How do you get a protein to hold on to a surface that is oily and polar at once? Our site mixes aromatic rings with amides and charged groups, spread over helices and loops, and any polar group that a binder buries there needs a partner to replace the water it loses.

The target is a TlpA family protein disulfide reductase from Sphingobacterium, possibly just one domain of it: MNKDVFKMEIKNSTDYPIIHFWGAWHDPCIAQHPELQHIVNKYKDNGKFKFVGRAVNDKFATWKQYLEKHVYTYENYICENRDYPNLRIELGIYSFPRYVIVNTKKNKVVRSNFQIDQLRDILNTL

We start from this nanobody: QVQLVESGGGLVQAGGSLRLSCAASGSISGYFMMGWYRQAPGKQRELVAAIVGDDYIEYADSVKGRFTLSRDNAKNTVYLQMNSLKPEDTAVYYCNVFGERDYWGQGTQVTVSS

Here is the predicted structure of the unmutated complex.
């Protein structure tokens, strides 16, 4: 696992950061932001969780325009390319959209292969 | 849907060279990543080299200076030039194109004898 990449992506982290890997170029990813926002609202007072969006393979201007038009309350970042080839193997990212839940105290992935409709049930066990 | 056709693998003596090719059935210019991963028996699949975005190329530390990744967009083909091969380079090499999902080749065996 690339420790430096995890540090950068979870630097404002809680016990369990939830990372949404997406791209503005991919309609199924875009379609999930409203449901993710609903989940974020449900868990916003639970200090164990922090929701972070990571856009990959986006042009900066396209990503910025999307987020200016669609205001979400979770943090969003654009992914830097240089570490991603190794990171995706370590995190089990083989398709988009993709969610990854990290345990920051154990510095390990808890879950990485699930659909958004499973996310609430997973969070309720943590 | 992208189909990937790999060629160039085989048996080579240590210190030798091989050139792997991966021809895609469609345009590769719009995909996020393309390149090569490898897997030796009993080991996890690992990055060898990948083009990320338009022109950034990442190499595994173990191959830097020996392997060169390149792309010909007109032919929809990715090449891996492997020089100064070592027995530890022995693995199945997989071509990968990654956009909305992974597309993998079937893999080609590279065997480096001492």
């Amino acid at each position: 696992m690339n420790k430096d990449v995890f540090k950068m992506e979870i630097k404002n982290s809680t016990d369990y950061p939830i990372i949404h890997f997406w791209g503005a170029w991919h309609d199924p990813c875009i379609a999930q932001h409203p449901e993710l926002q609903h989940i974020v609202n449900k868990y916003k007072d639970n200090g164990k969780f922090k929701f972070v969006g990571r856009a990959v393979n986006d042009k900066f201007a396209t990503w910025k325009q999307y987020l200016e038009k669609h205001v979400y309350t979770y943090e969003n970042y654009i992914c830097e390319n240089r570490d991603y080839p190794n990171l995706r193997i370590e995190l089990g990212i083989y398709s988009f959209p993709r969610y990854v839940i990290v345990n920051t105290k154990k510095n390990k992935v808890v879950r990485s292969n699930f659909q958004i409709d499973q996310l609430r049930d997973i969070l309720n066990t943590l | 849907q992208v189909q990937l056709v790999e060629s160039g693998g085989g048996l080579v003596q240590a210190g030798g060279s091989l050139r792997l090719s991966c021809a895609a059935s469609g345009s590769i210019s719009g995909y996020f990543m393309m390149g090569w991963y490898r897997q030796a028996p009993g080991k996890q699949r690992e990055l060898v080299a990948a083009i990320v975005g338009d022109d950034y190329i990442e190499y595994a530390d173990s191959v830097k200076g020996r392997f060169t990744l390149s792309r010909d967009n007109a032919k929809n083909t990715v090449y891996l030039q492997m020089n100064s091969l070592k027995p530890e380079d022995t693995a199945v090499y997989y071509c990968n194109v990654f956009g909305e999902r992974d597309y993998w080749g079937q893999g080609t065996q590279v065997t480096v004898s001492s």

Every complex here is a computer model, and every binding outcome is a prediction drawn from such models. Numbering runs sequentially along each chain, with no antibody scheme. Mutations are always in the binder, and each step is made on the best design so far, which I call the reference.

We begin with F32Y+E100M, in CDR1 and CDR3. The starting design has no reliable placement on the target, so I can't say what either old residue touches. The pair is predicted to bind more loosely than the reference. It finds no clear placement either, leaving us without a structural explanation.

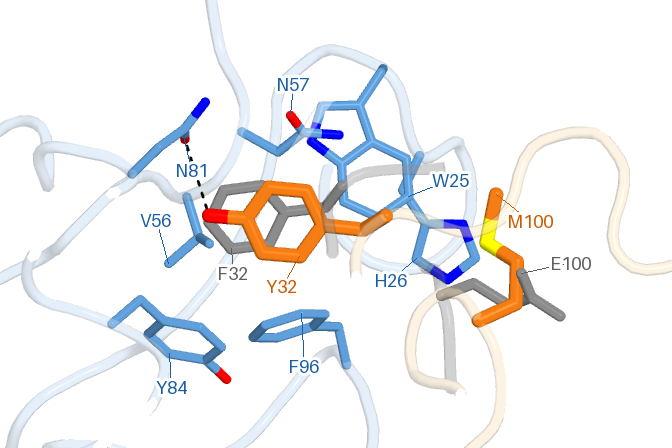
F32Y+E100M near target W25, H26, N81 and Y84, with old side chains in gray, new ones in orange and target residues in blue. Here and below, any dashes link polar atoms that lie close in one sampled model; the text follows the consensus of the predictions, so the two can differ.

Step two is A50K+V52F+Y56L, all in CDR2 and again without known contacts. The trio is predicted to impair binding. It adds a charge, introduces one ring and removes another, but with the complex still unresolved we can't separate those effects.

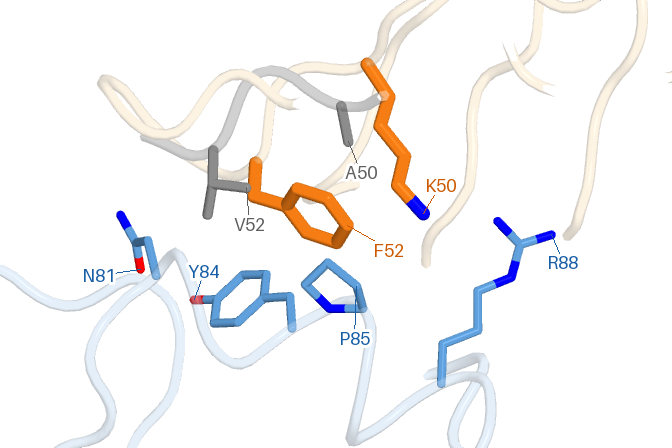
V52F and A50K, with target N81, Y84, P85 and R88.

Step three, M33F, swaps a flexible CDR1 side chain of unknown contacts for a rigid ring. Predicted affinity falls. The docking remains uncertain and offers no reason why.

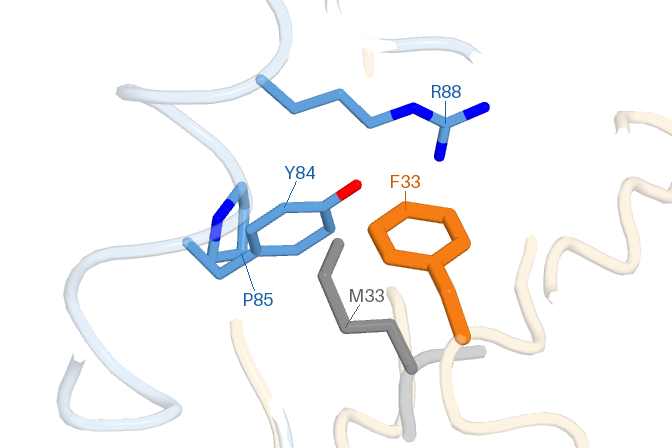
M33F, with target Y84, P85 and R88.

Step four, F32S, trades the neighboring ring, also unplaced, for a small polar residue. We expect this to be looser than the reference. Losing hydrophobic surface could matter, but there are no trustworthy contacts to check.

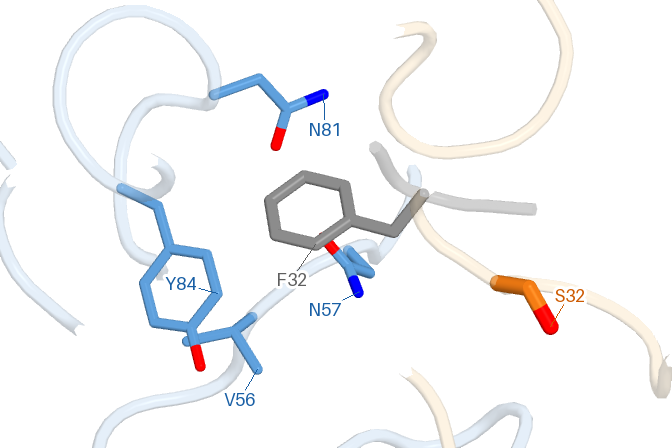
F32S, with target V56, N57, N81 and Y84.

Step five, F32Y+E58Y, puts tyrosines in CDR1 and CDR2, still with no old contacts to go on. Predicted binding improves greatly, and this becomes the reference.

Now we have a credible complex. Binder Y32 lies against target V56, N57, N81 and Y84 and hydrogen-bonds to N81, while binder Y58 rests on target P85. Tyrosine plausibly suits this mixed surface by offering both a ring and a hydroxyl. But F32Y was also in step one, so the credit goes to the pair.

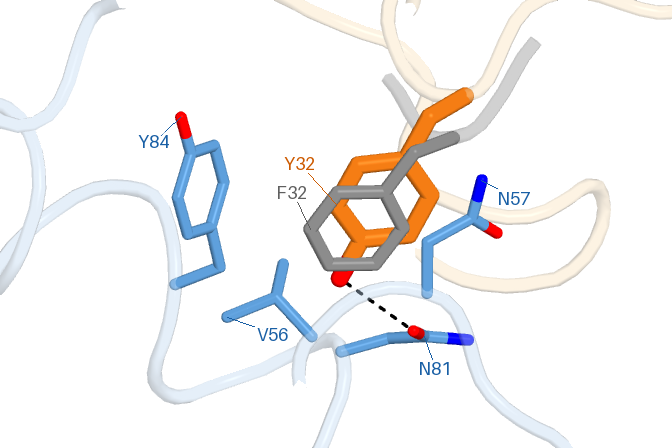
F32Y, with target V56, N57, N81 and Y84.

Step six is Y58T+G99Y+D102A. Binder Y58 covers target P85; in CDR3, G99 grazes target W25 and F96, and D102 forms a salt bridge with target R88. The variant shows a large loss of predicted affinity, and the placement becomes unreliable. Removing the ring, removing the salt bridge or crowding the glycine's spot could each contribute.

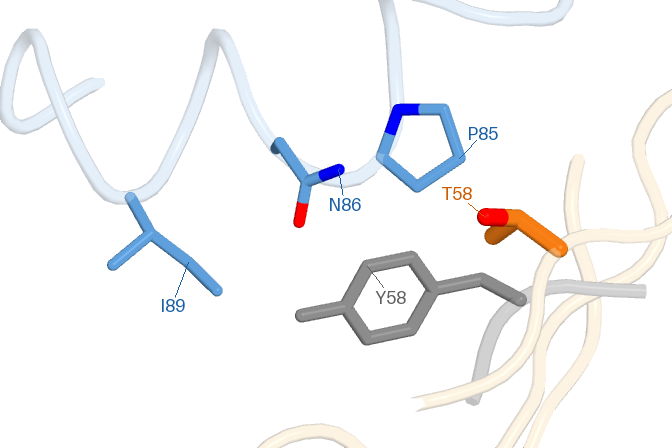
Y58T, with target P85, N86 and I89.

Step seven is M33E+G53N+E100Q. Binder M33 sits against target Y84 and R88, G53 in CDR2 just reaches target N81, and E100 leans on target H26. This is predicted to be far looser than the reference, with no dependable complex. A carboxylate at 33 may be costly to bury beside a ring, even near an arginine, though the other mutations cloud that reading.

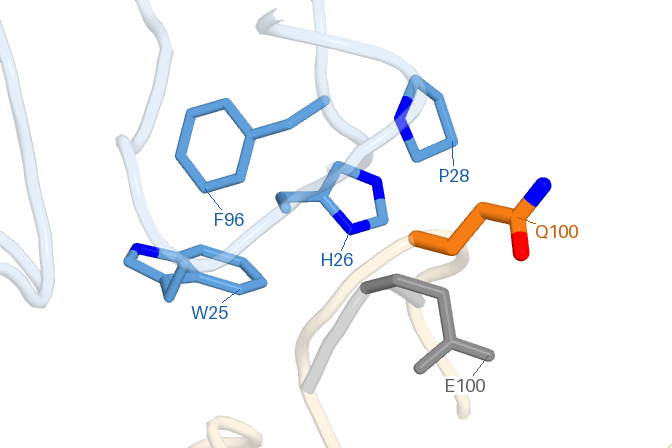
E100Q, with target W25, H26, P28 and F96.

Step eight, F98V, changes a CDR3 ring nestled among target Y84, R88, Y94 and F96. It is predicted to impair binding, and the model no longer settles on an arrangement. Valine is still hydrophobic, so I infer that this aromatic patch needs more reach or a flatter face.

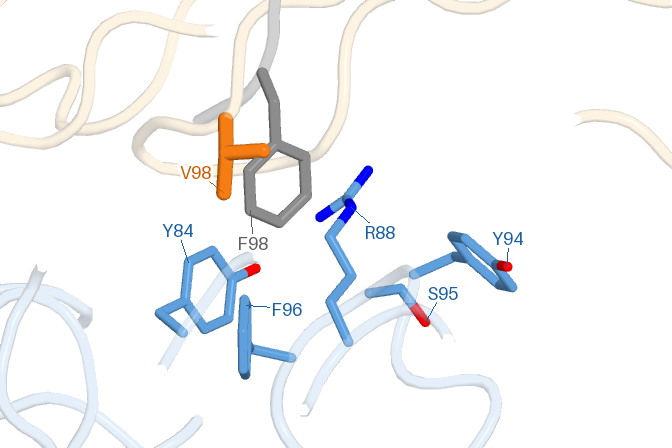
F98V, with target Y84, R88, Y94, S95 and F96.

Step nine is M33F+I57T+E100M. Binder M33 touches target Y84 and R88, I57 in CDR2 has no consistent partner, and E100 touches target H26. Predicted affinity rises, and all three mutations enter the reference.

F33 keeps the same partners, T57 still has none, and M100 brushes target W25 and H26. Elsewhere, binder V52 now meets target Y84, and binder N96 hydrogen-bonds to target R88, which binder F98 stops touching. The interface may be settling into a better fit, though no single mutation can claim it. Notice that M33F alone was unfavorable in the starting design: the background seems to matter.

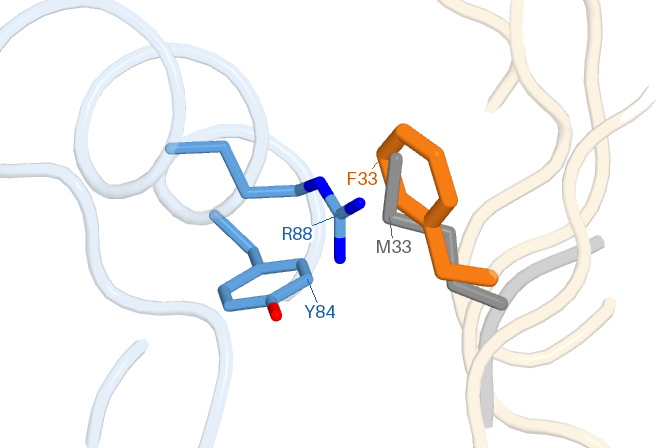
M33F, with target Y84 and R88.

Step ten, D102N, takes the charge off the binder's salt bridge to target R88. We expect this to be tighter than the reference, and we carry it forward.

N102 hydrogen-bonds to R88 and also to the backbone of target Y94. The binder's framework joins in, with Y37 and W104 packing against Y94 and Y37 hydrogen-bonding to it. An amide can both donate and accept hydrogen bonds and is cheaper to bury than a carboxylate, which may let this edge close up.

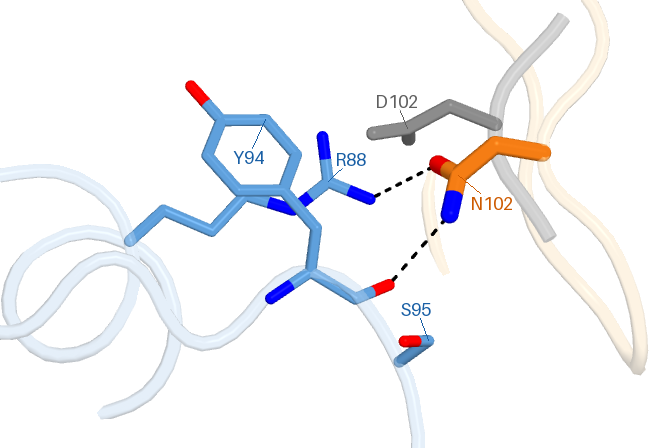
D102N, with target R88, Y94 and S95.

Step eleven is F33S+N96Y+F98G. Binder F33 lies on target Y84 and R88, N96 in CDR3 bonds to that arginine, and F98 contacts target S95 and F96. Modeled binding is severely impaired, and the docking loses definition. Stripping out two rings likely leaves gaps, and tyrosine may not fit where the amide did.

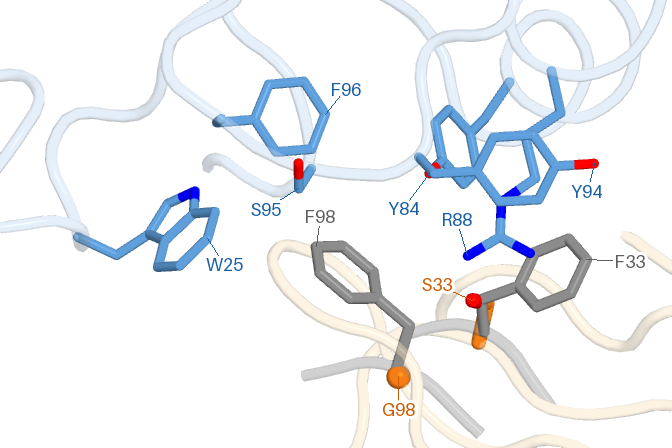
F98G and F33S laid onto the reference pose, with target W25, Y84, R88, Y94, S95 and F96.

Step twelve is Y32K alone. Recall that this tyrosine contacts target V56, N57, N81 and Y84, with a hydrogen bond to N81. Predicted affinity drops sharply, and no convincing complex forms. A thin, charged chain seems a poor substitute for a ring among these uncharged neighbors.

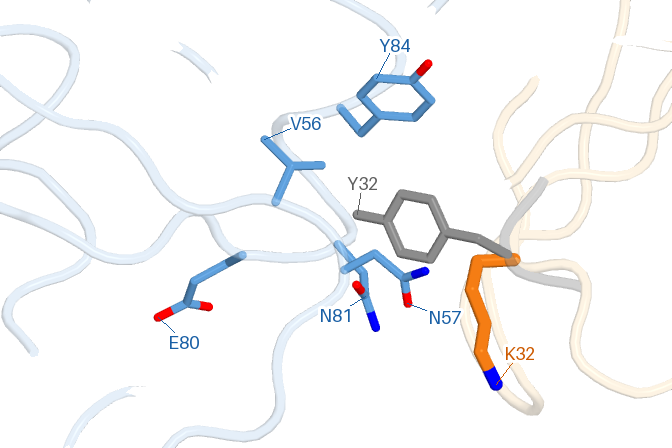
Y32K laid onto the reference pose, with target V56, N57, E80, N81 and Y84.

Step thirteen is Y32M+Y56N. Binder Y32 occupies that same niche, and Y56 lies along target N81 and R82. The pair is predicted to be much looser than the reference, and its position is uncertain. Methionine is oily but lacks the ring and hydroxyl, while asparagine covers less of the helix; either could be responsible.

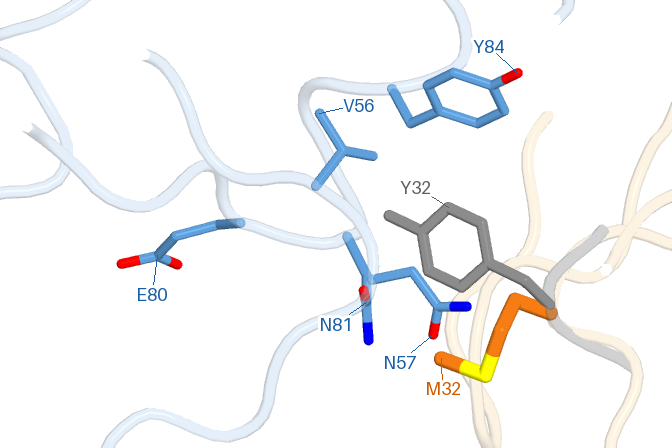
Y32M laid onto the reference pose, with target V56, N57, E80, N81 and Y84.

Step fourteen, Y32R, offers the niche around target N81 and Y84 a flat, hydrogen-bonding group in place of tyrosine. It is predicted to weaken binding greatly, again without a firm placement. Target E80 is nearby, yet neither positive residue works in these models, which suggests that a neutral ring matters more than a possible charge pair.

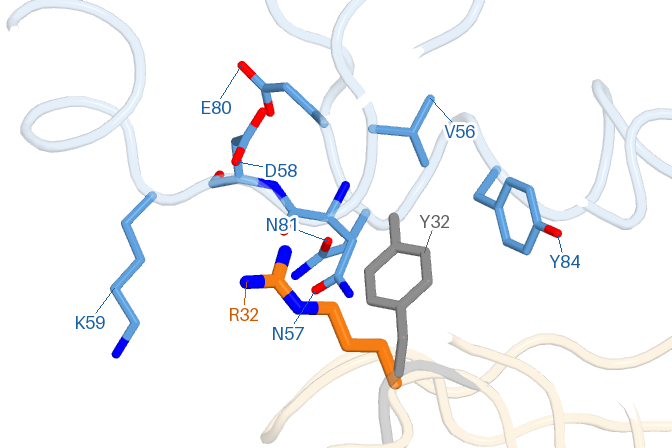
Y32R laid onto the reference pose, with target V56, N57, D58, K59, E80, N81 and Y84.

Step fifteen is Y32S+F33L+N96T. Binder Y32 bonds to target N81, F33 rests on target Y84 and R88, and N96 bonds to R88. The result is a large predicted loss and an unresolved complex. Each replacement keeps some of the old character but has less reach, perhaps too little for its partner.

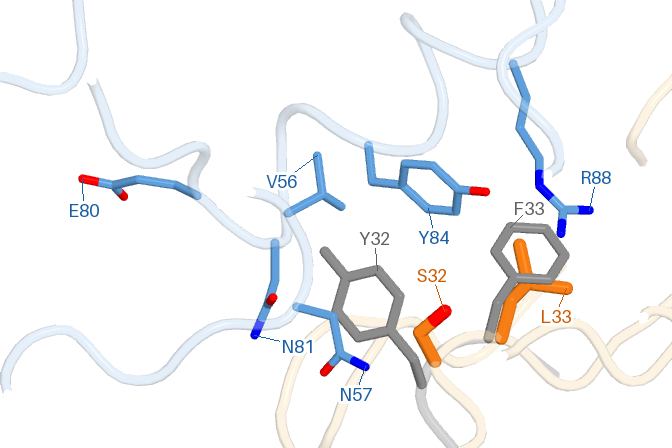
Y32S and F33L laid onto the reference pose, with target V56, N57, E80, N81, Y84 and R88.

Step sixteen, G53H, adds a side chain where the binder only skims target N81. We expect this to be far looser than the reference, and the model can't place it securely. There may be no room here, or CDR2 may need a backbone shape that glycine allows. Both readings also fit the variant carrying G53N.

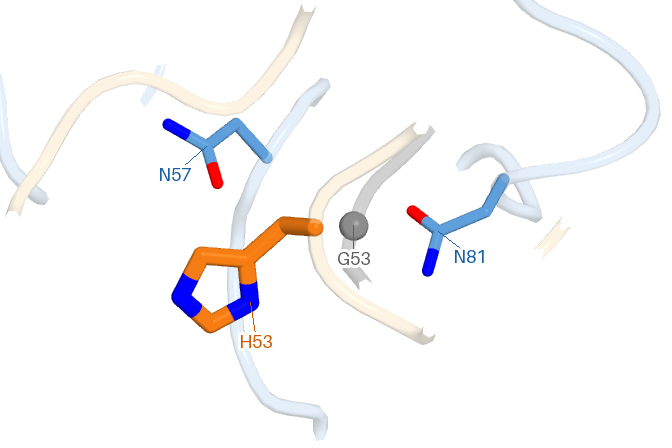
G53H laid onto the reference pose, with target N57 and N81.

Step seventeen is Y32K+G53E+Y56K, changing three binder residues that all touch target N81, with Y56 also reaching R82. Predicted binding suffers badly, and no clear arrangement survives. Y32K did that by itself, so we learn little about the other two charges.

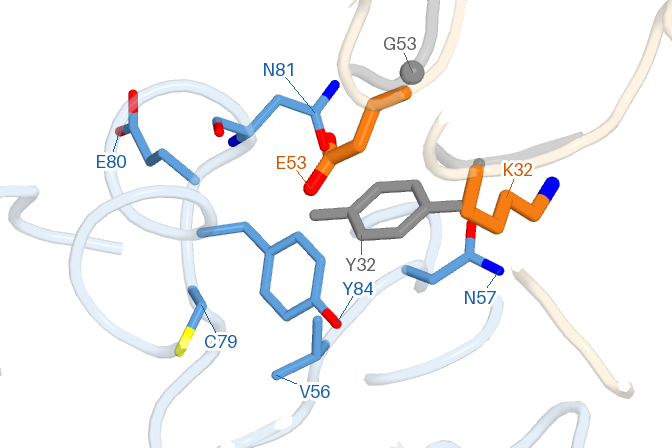
Y32K and G53E laid onto the reference pose, with target V56, N57, C79, E80, N81 and Y84.

Step eighteen is D55H+F98M. Binder D55, in CDR2, hydrogen-bonds to target N81, and F98 sits against target S95 and F96. Computed affinity falls steeply, and the placement is again doubtful. Histidine may miss the bond, or methionine, like valine, may fail to stand in for a ring.

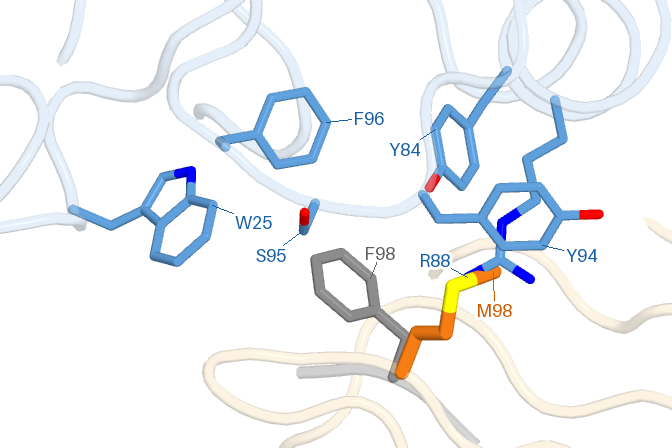
F98M laid onto the reference pose, with target W25, Y84, R88, Y94, S95 and F96.

Step nineteen is F98Y+G99D. Binder F98 has those same partners, and G99 lightly touches target W25. Predicted binding is about indistinguishable from the reference, which we keep.

Y98 retains target S95 and F96 and adds W25, while D99 only grazes W25. Meanwhile binder Y32 loses its packing against target N81, so gains and losses may cancel. Keeping a ring at 98 plausibly explains why this pair is tolerated.

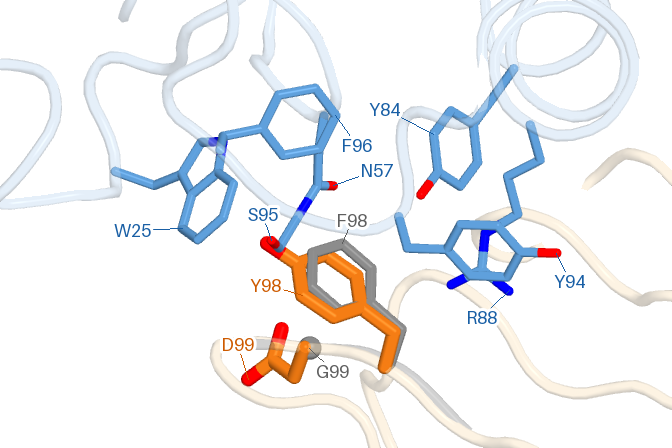
F98Y+G99D, with target W25, N57, Y84, R88, Y94, S95 and F96.

The best design overall is therefore the one from step ten, carrying F32Y+M33F+I57T+E58Y+E100M+D102N. It has a confidently modeled interface and is predicted to bind far better than the start.

Here is its sequence: QVQLVESGGGLVQAGGSLRLSCAASGSISGYYFMGWYRQAPGKQRELVAAIVGDDYTYYADSVKGRFTLSRDNAKNTVYLQMNSLKPEDTAVYYCNVFGMRNYWGQGTQVTVSS

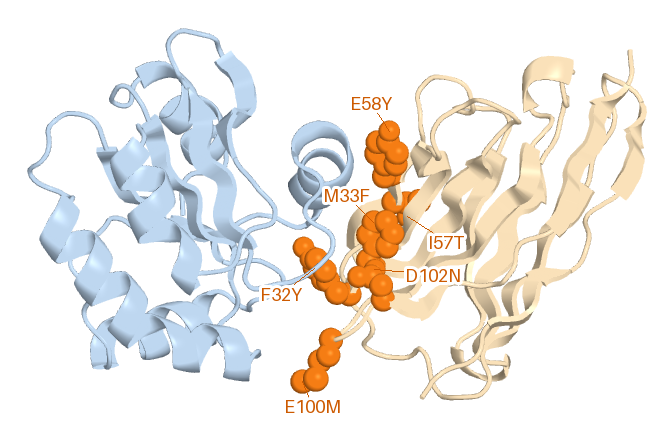
The whole final complex, with the target in pale blue, the binder in pale orange and side chains that differ from the start as orange spheres.

So what does this target want? The predictions favor neutral rings against its helical face. Binder position 32 does best as tyrosine, packing among target V56, N57, N81 and Y84 and bonding to N81. Binder F33 covers target Y84 and R88, Y56 lies along target N81 and R82, and Y58 joins framework L47 over target P85 and I89, although the benefit of those three rings is never isolated. Against the loop holding target S95 and F96, position 98 favors phenylalanine, with tyrosine apparently tolerated.

Between the rings, the models favor well-placed hydrogen bonds: binder D55 to target N81, and binder Y37, N96 and N102 to target R88. At 102, a neutral amide that also reaches the target's Y94 backbone is preferred to a salt bridge, with binder Y37 and W104 closing around Y94.

The predictions argue against positive charge at 32, smaller or nonaromatic residues at 98, and replacing the glycine at 53. And they favor judging a mutation in context, because one that disappoints in an unsettled complex can still belong in a better design.